Scientist: How does the starting nanobody sit on its target, the archaeal sulfurtransferase TusA?

Target: MAEEIIPDETLDVRGECCPYPLILTKKKVEQLKSGEILKIIADDPVAPQNIDSWTKKSGNKLLAVRQEGNIYNIFVRRT

Starting design: EVQLLESGGGEVQPGGSLRLSCAASGFIDSDSIMSWYRQAPGKQREWVSTILSGDDTFYAESVKGRFTISRDNAKNTLYLQMSSLRAEDTAVYYCAKDKDPLTSSRGRLNFYWGQGTLVTVKP

Backbone model:
Amino acid sequence: MAEEIIPDETLDVRGECCPYPLILTKKKVEQLKSGEILKIIADDPVAPQNIDSWTKKSGNKLLAVRQEGNIYNIFVRRT
Amino acid sequence: EVQLLESGGGEVQPGGSLRLSCAASGFIDSDSIMSWYRQAPGKQREWVSTILSGDDTFYAESVKGRFTISRDNAKNTLYLQMSSLRAEDTAVYYCAKDKDPLTSSRGRLNFYWGQGTLVTVKP
């Protein structure tokens, strides 16, 4: 069974490079309610690493990183 | 409104060190997002480092392990400690502070920018 993650909000940061994908992710997650899920669409190859590091330090949860070609679909739950 | 003033630039030989400062005249707190950028002659402005809330730090790959971003909120000052400097680090270095935390509808962030401080690494 493929894991289905249904986001509450989507943030498209394709075309953005550091630090914008990280900054925009932080701002958007802080607007979510506890338990809500954000899908981030990025094409900067370091965005998954930076977002992962941020979630661990901020107490939020990285659910998945799914790559489709040069695009990363990153799923974060606000804790 | 925030005003940013960089200092600490100068000439240095390869392998040398410099510490840049960015004094802010406006409010800075632990939730402020601050960055360093640089621009070499004839090149586009390039991201160097960012510090987030909780003092989480992030670096461009080209400077990782050589540069350290930090801040002192009591002094309203952002720092960039640069070591193992190379000729390719020659640039005007800019301090930046994120302007607006609230909206995502338009997608773009804007920063307050300083006027820059020149770092020259002689070959």

Colleague: Numbering each chain sequentially, the binder's W47, T50, L52 and F58 cover a patch around target P19, L22 and K26. Binder I33 and F111 meet target I23, while CDR3 reaches target Y20 and K27. All structures and binding changes here are computed, not measured.

Scientist: What happens with D98Q, in CDR3?

Colleague: D98 forms a salt bridge with target K27. The change is computed to be unfavorable, with no reliable pose. Glutamine probably gives up the charge pair without supplying a substitute.

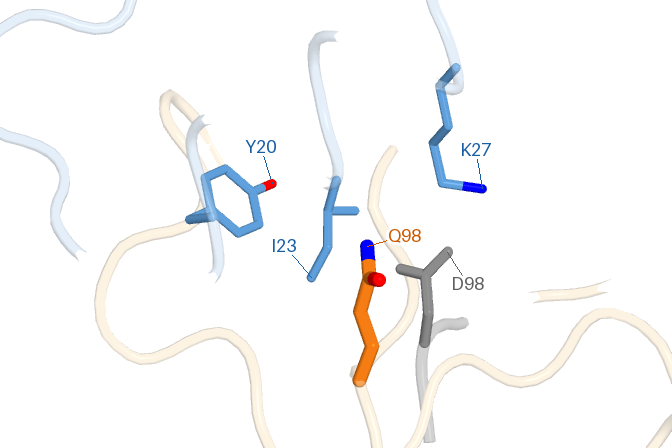
D98Q near target Y20, I23 and K27, with the old side chain gray, the new orange and the target blue. Only one of the repeated predictions is pictured each time, with dashes for its possible hydrogen bonds; the discussion ignores those that don't recur across predictions.

Scientist: And S104Q, further along that loop?

Colleague: S104 has no stable target contact, and the mutant comes out neutral. Glutamine only grazes target L24, apparently too little to matter.

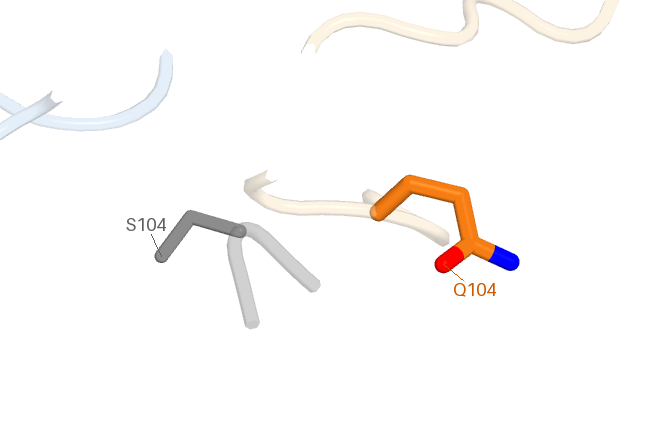
S104Q, with no target residue close enough to draw.

Scientist: What about S53D+D98S?

Colleague: S53 in CDR2 brushes target K26, and D98 pairs with target K27. Together the changes are computed to be neutral. D53 finds no lasting partner, but in a shifted pose S98 hydrogen-bonds to target Y20, and binder Y37 to the backbone of target C18. These gains may offset the lost bridge.

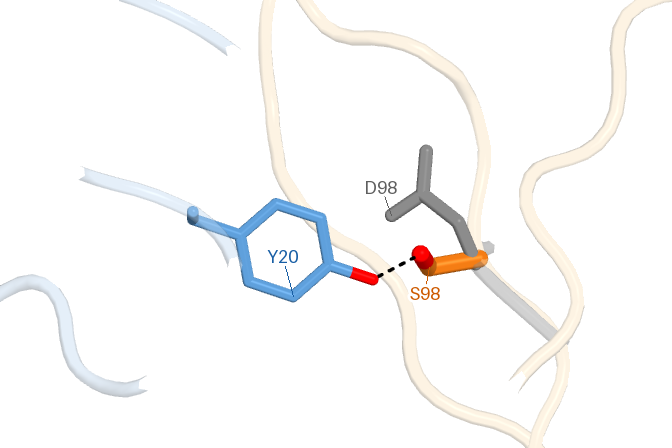
D98S beside target Y20.

Scientist: How does L52D fare?

Colleague: This CDR2 leucine rests against target L22, K26 and W54. Aspartate is computed to be favorable and enters the parent sequence. The pose shifts: D52 lies against target I23, and both D52 and binder D56 form salt bridges with target K26. That lysine seems better served by negative charge than by hydrophobic contact alone.

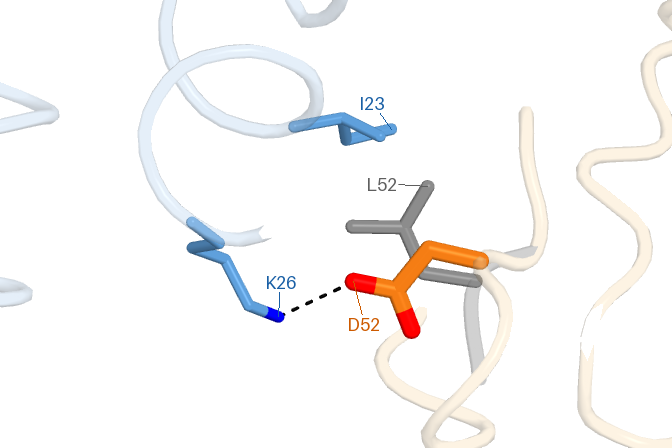
L52D with target I23 and K26.

Scientist: And S35F+D52I?

Colleague: S35 in CDR1 hydrogen-bonds to target Y20, while D52 pairs with target K26. The combination is computed to be unfavorable and cannot be placed reliably. Crowding at the tyrosine, loss of the charge, or both could be responsible.

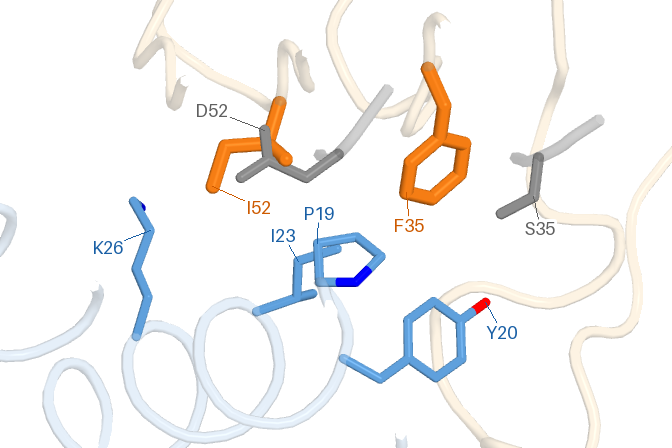
S35F+D52I near target P19, Y20, I23 and K26.

Scientist: What does I33V do in CDR1?

Colleague: I33 leans on target I23. Shortening it is computed to be unfavorable. Valine only skims target Y20 and I23, and the pose shifts, costing CDR3 contacts with target D12 and K28. The extra methyl group may help seat the binder.

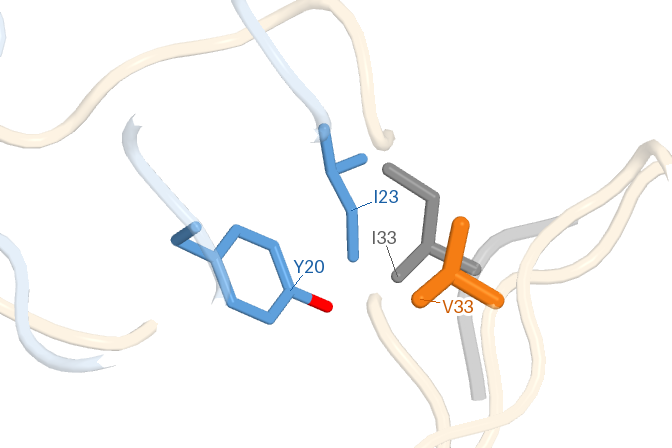
I33V beside target Y20 and I23.

Scientist: What about T50F+F58S, both in CDR2?

Colleague: T50 hydrogen-bonds to target Y20 and touches I23; F58 covers target P19, L22 and I23. This mutant is computed to be strongly unfavorable, without a dependable pose. It plausibly overfills one site and strips cover from the other, though the effects cannot be separated.

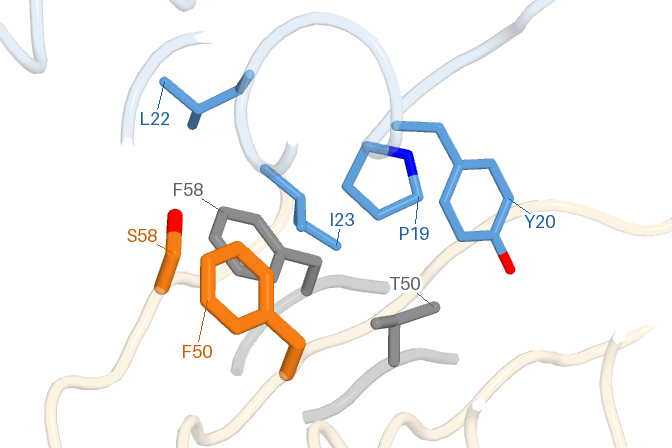
T50F+F58S with target P19, Y20, L22 and I23.

Scientist: And D52W?

Colleague: D52 sits against target I23 and bridges to K26. Tryptophan is computed to be unfavorable, and no clear pose emerges. A large neutral ring probably cannot replace the compact charge pair.

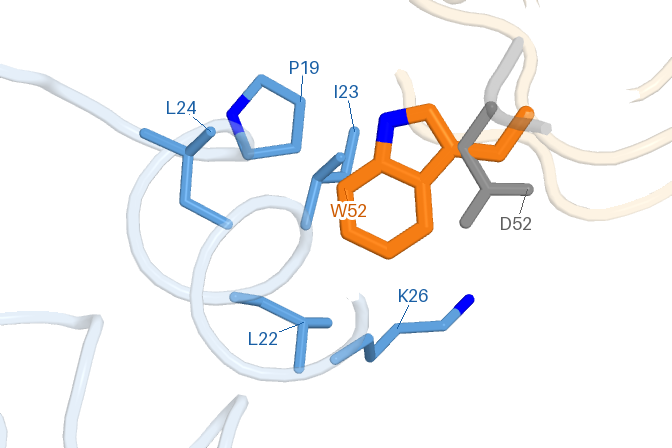
D52W overlaid on the parent pose, near target I23 and K26.

Scientist: How about T50M?

Colleague: Threonine offers target Y20 a hydrogen bond while touching I23. The computed effect is strongly unfavorable, leaving the pose uncertain. Like phenylalanine, methionine is larger and lacks a hydroxyl, suggesting a tight, polar site.

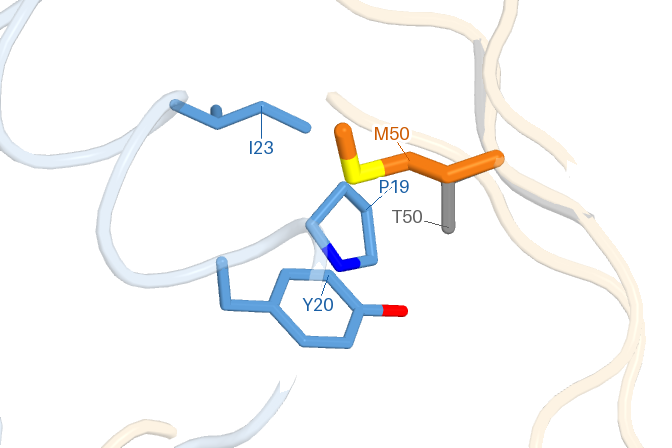
T50M overlaid on the parent pose, near target P19, Y20 and I23.

Scientist: What does S105D do in CDR3?

Colleague: S105 shares a backbone-to-backbone hydrogen bond with target D12. Aspartate here is computed to be unfavorable. That contact disappears, as do the links from binder R106 and G107 to target D12. Repulsion between the two acids may push the loop away.

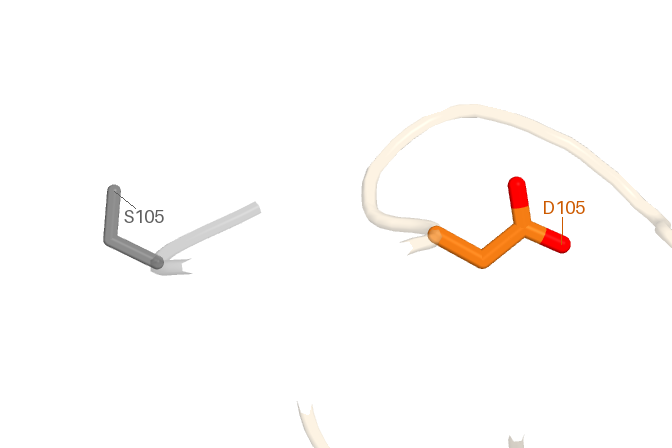
S105D, with no target residue within drawing range.

Scientist: And G54F, in CDR2?

Colleague: G54 makes no consistent contact. The change is computed to be favorable, so the parent sequence takes it. The ring lies against target K26 and E30, probably burying the hydrocarbon stems of these charged side chains.

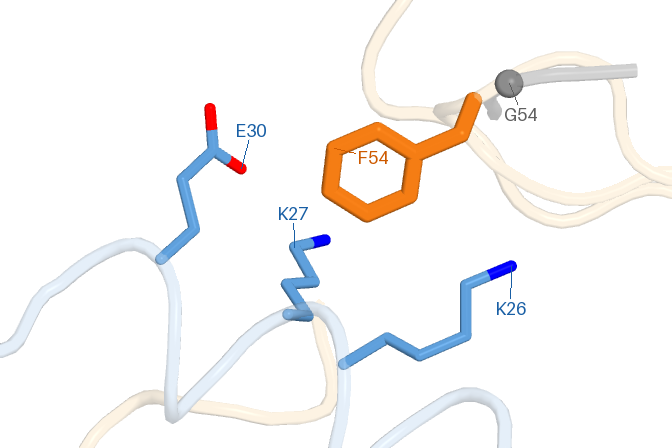
G54F with target K26, K27 and E30.

Scientist: What about D52E+R108Y?

Colleague: D52 bridges to target K26, and R108 in CDR3 just grazes target E16. The pair is computed to be strongly unfavorable, with no trustworthy pose. Glutamate keeps the charge but may be too long; the tyrosine could equally be responsible.

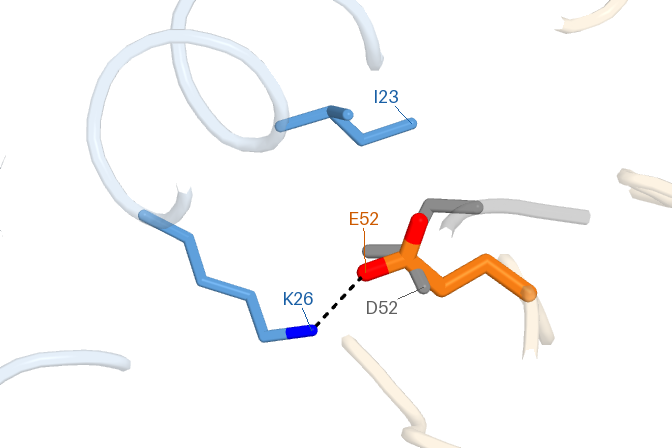
D52E beside target I23 and K26.

Scientist: And F58Y+G107A?

Colleague: F58 covers target P19, L22 and I23, and G107 in CDR3 pairs backbones with target D12. This mutant is computed to be unfavorable. Y58 gains a hydrogen bond to target K26, but A107 loses contact, and in the shifted pose binder S35, Y37 and T50 all lose their hydrogen bonds to target Y20. Either change could drive that trade.

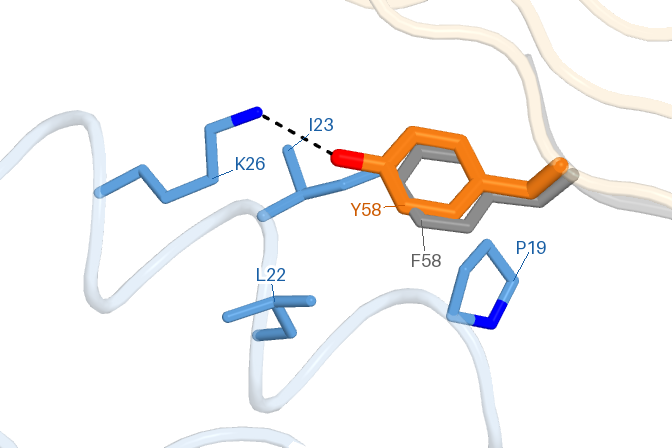
F58Y with target P19, L22, I23 and K26.

Scientist: How does F54W compare?

Colleague: F54 rests on target K26 and E30. Tryptophan is computed to be neutral, so phenylalanine stays. The larger ring also reaches target K27, but binder T50 loses touch with target I23, perhaps cancelling the gain.

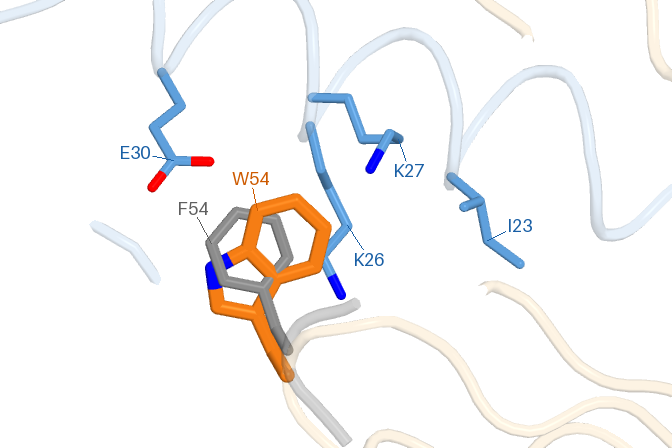
F54W near target I23, K26, K27 and E30.

Scientist: What about G107V alone?

Colleague: G107 makes that backbone bond to target D12. Valine is computed to be strongly unfavorable, and the pose is unresolved. Given alanine's lost contact too, the loop likely needs glycine's small size or backbone freedom.

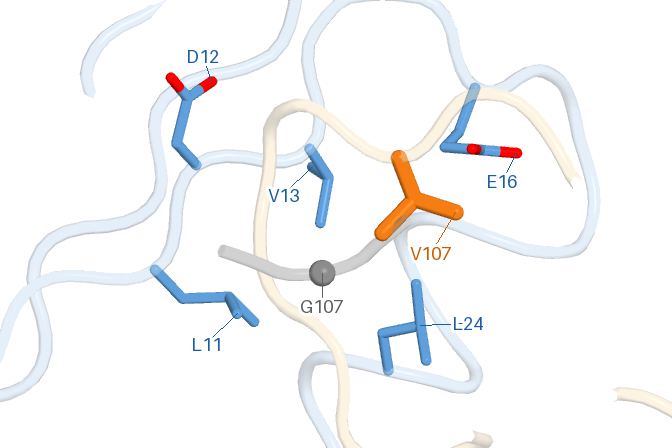
G107V overlaid on the parent pose, near target L11, D12 and V13.

Scientist: And L109F, also in CDR3?

Colleague: L109 nestles among target E16, Y20 and L24, with a backbone hydrogen bond to E16. Phenylalanine is computed to be strongly unfavorable and yields no convincing pose. The rigid ring may not fit this hollow.

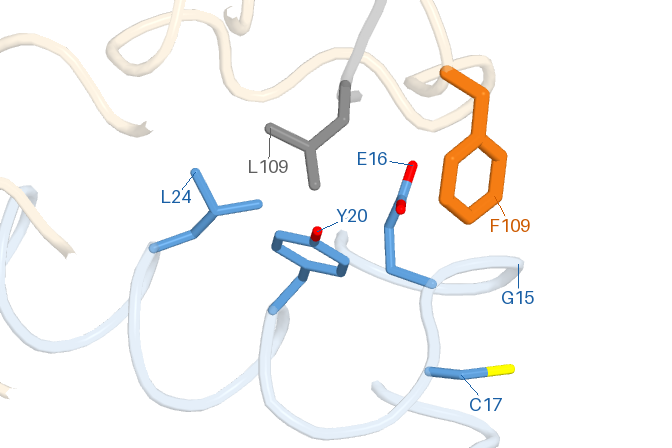
L109F overlaid on the parent pose, near target E16, Y20 and L24.

Scientist: What about L109I?

Colleague: It replaces the same leucine among target E16, Y20 and L24. The change is computed to be favorable and joins the parent sequence. Isoleucine makes the same contacts, so they do not explain the gain.

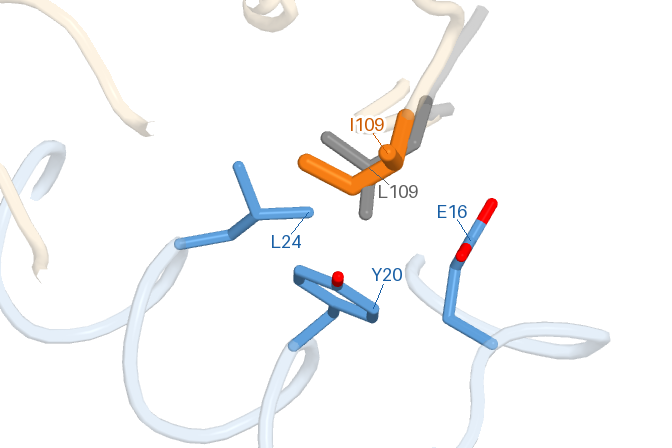
L109I with target E16, Y20 and L24.

Scientist: And S35A+T103V?

Colleague: S35 hydrogen-bonds to target Y20, while T103 in CDR3 has no regular partner. Together they are computed to be favorable, and both are kept. A35 only brushes the tyrosine, but V103 settles against target L24, K27 and K28, with backbone hydrogen bonds to K28 and Q31. Binder P101 and L102 give up contact with target L24. A better-seated loop is a plausible reason, though neither change is isolated.

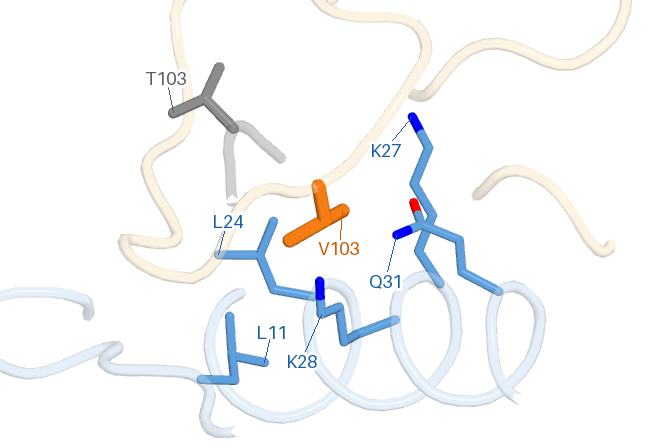
T103V near target L24, K27, K28 and Q31.

Scientist: Which design is best overall?

Colleague: The one carrying S35A+L52D+G54F+T103V+L109I. It is predicted to bind far better than the start, with a confidently modelled interface.

Final design: EVQLLESGGGEVQPGGSLRLSCAASGFIDSDSIMAWYRQAPGKQREWVSTIDSFDDTFYAESVKGRFTISRDNAKNTLYLQMSSLRAEDTAVYYCAKDKDPLVSSRGRINFYWGQGTLVTVKP

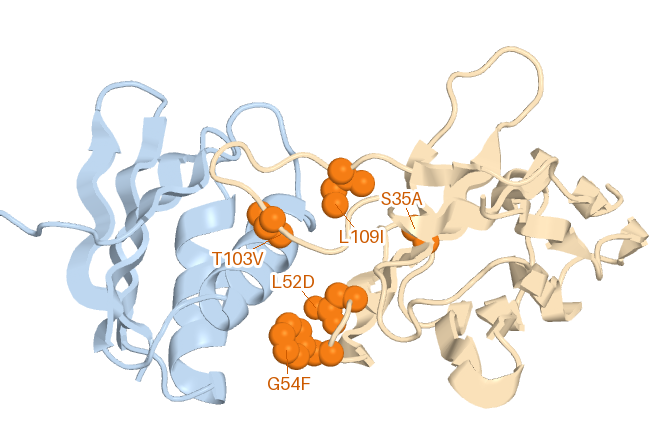
The final complex, with the target pale blue, the binder pale orange and the changed side chains as orange spheres.

Scientist: So what does this target want from a binder?

Colleague: The predictions favor a close fit along TusA's helix from Y20 to Q31. Its lysines suit short acids: binder D52 and D56 for target K26, and binder D98 for target K27, although other contacts can apparently replace that last bridge. An aromatic ring at binder position 54 covers target K26 and E30.

Hydrophobic binder residues I33, F58, V103 and I109 cover target P19, I23 and L24, while the hydroxyls of binder Y37 and T50 hold target Y20. Binder residues 105 to 107 fasten CDR3 to target D12, largely through backbone bonds.

The predictions argue against bulk at binder positions 50 and 52, a ring at 109, shortening I33, replacing G107, or putting an acid at 105 opposite target D12.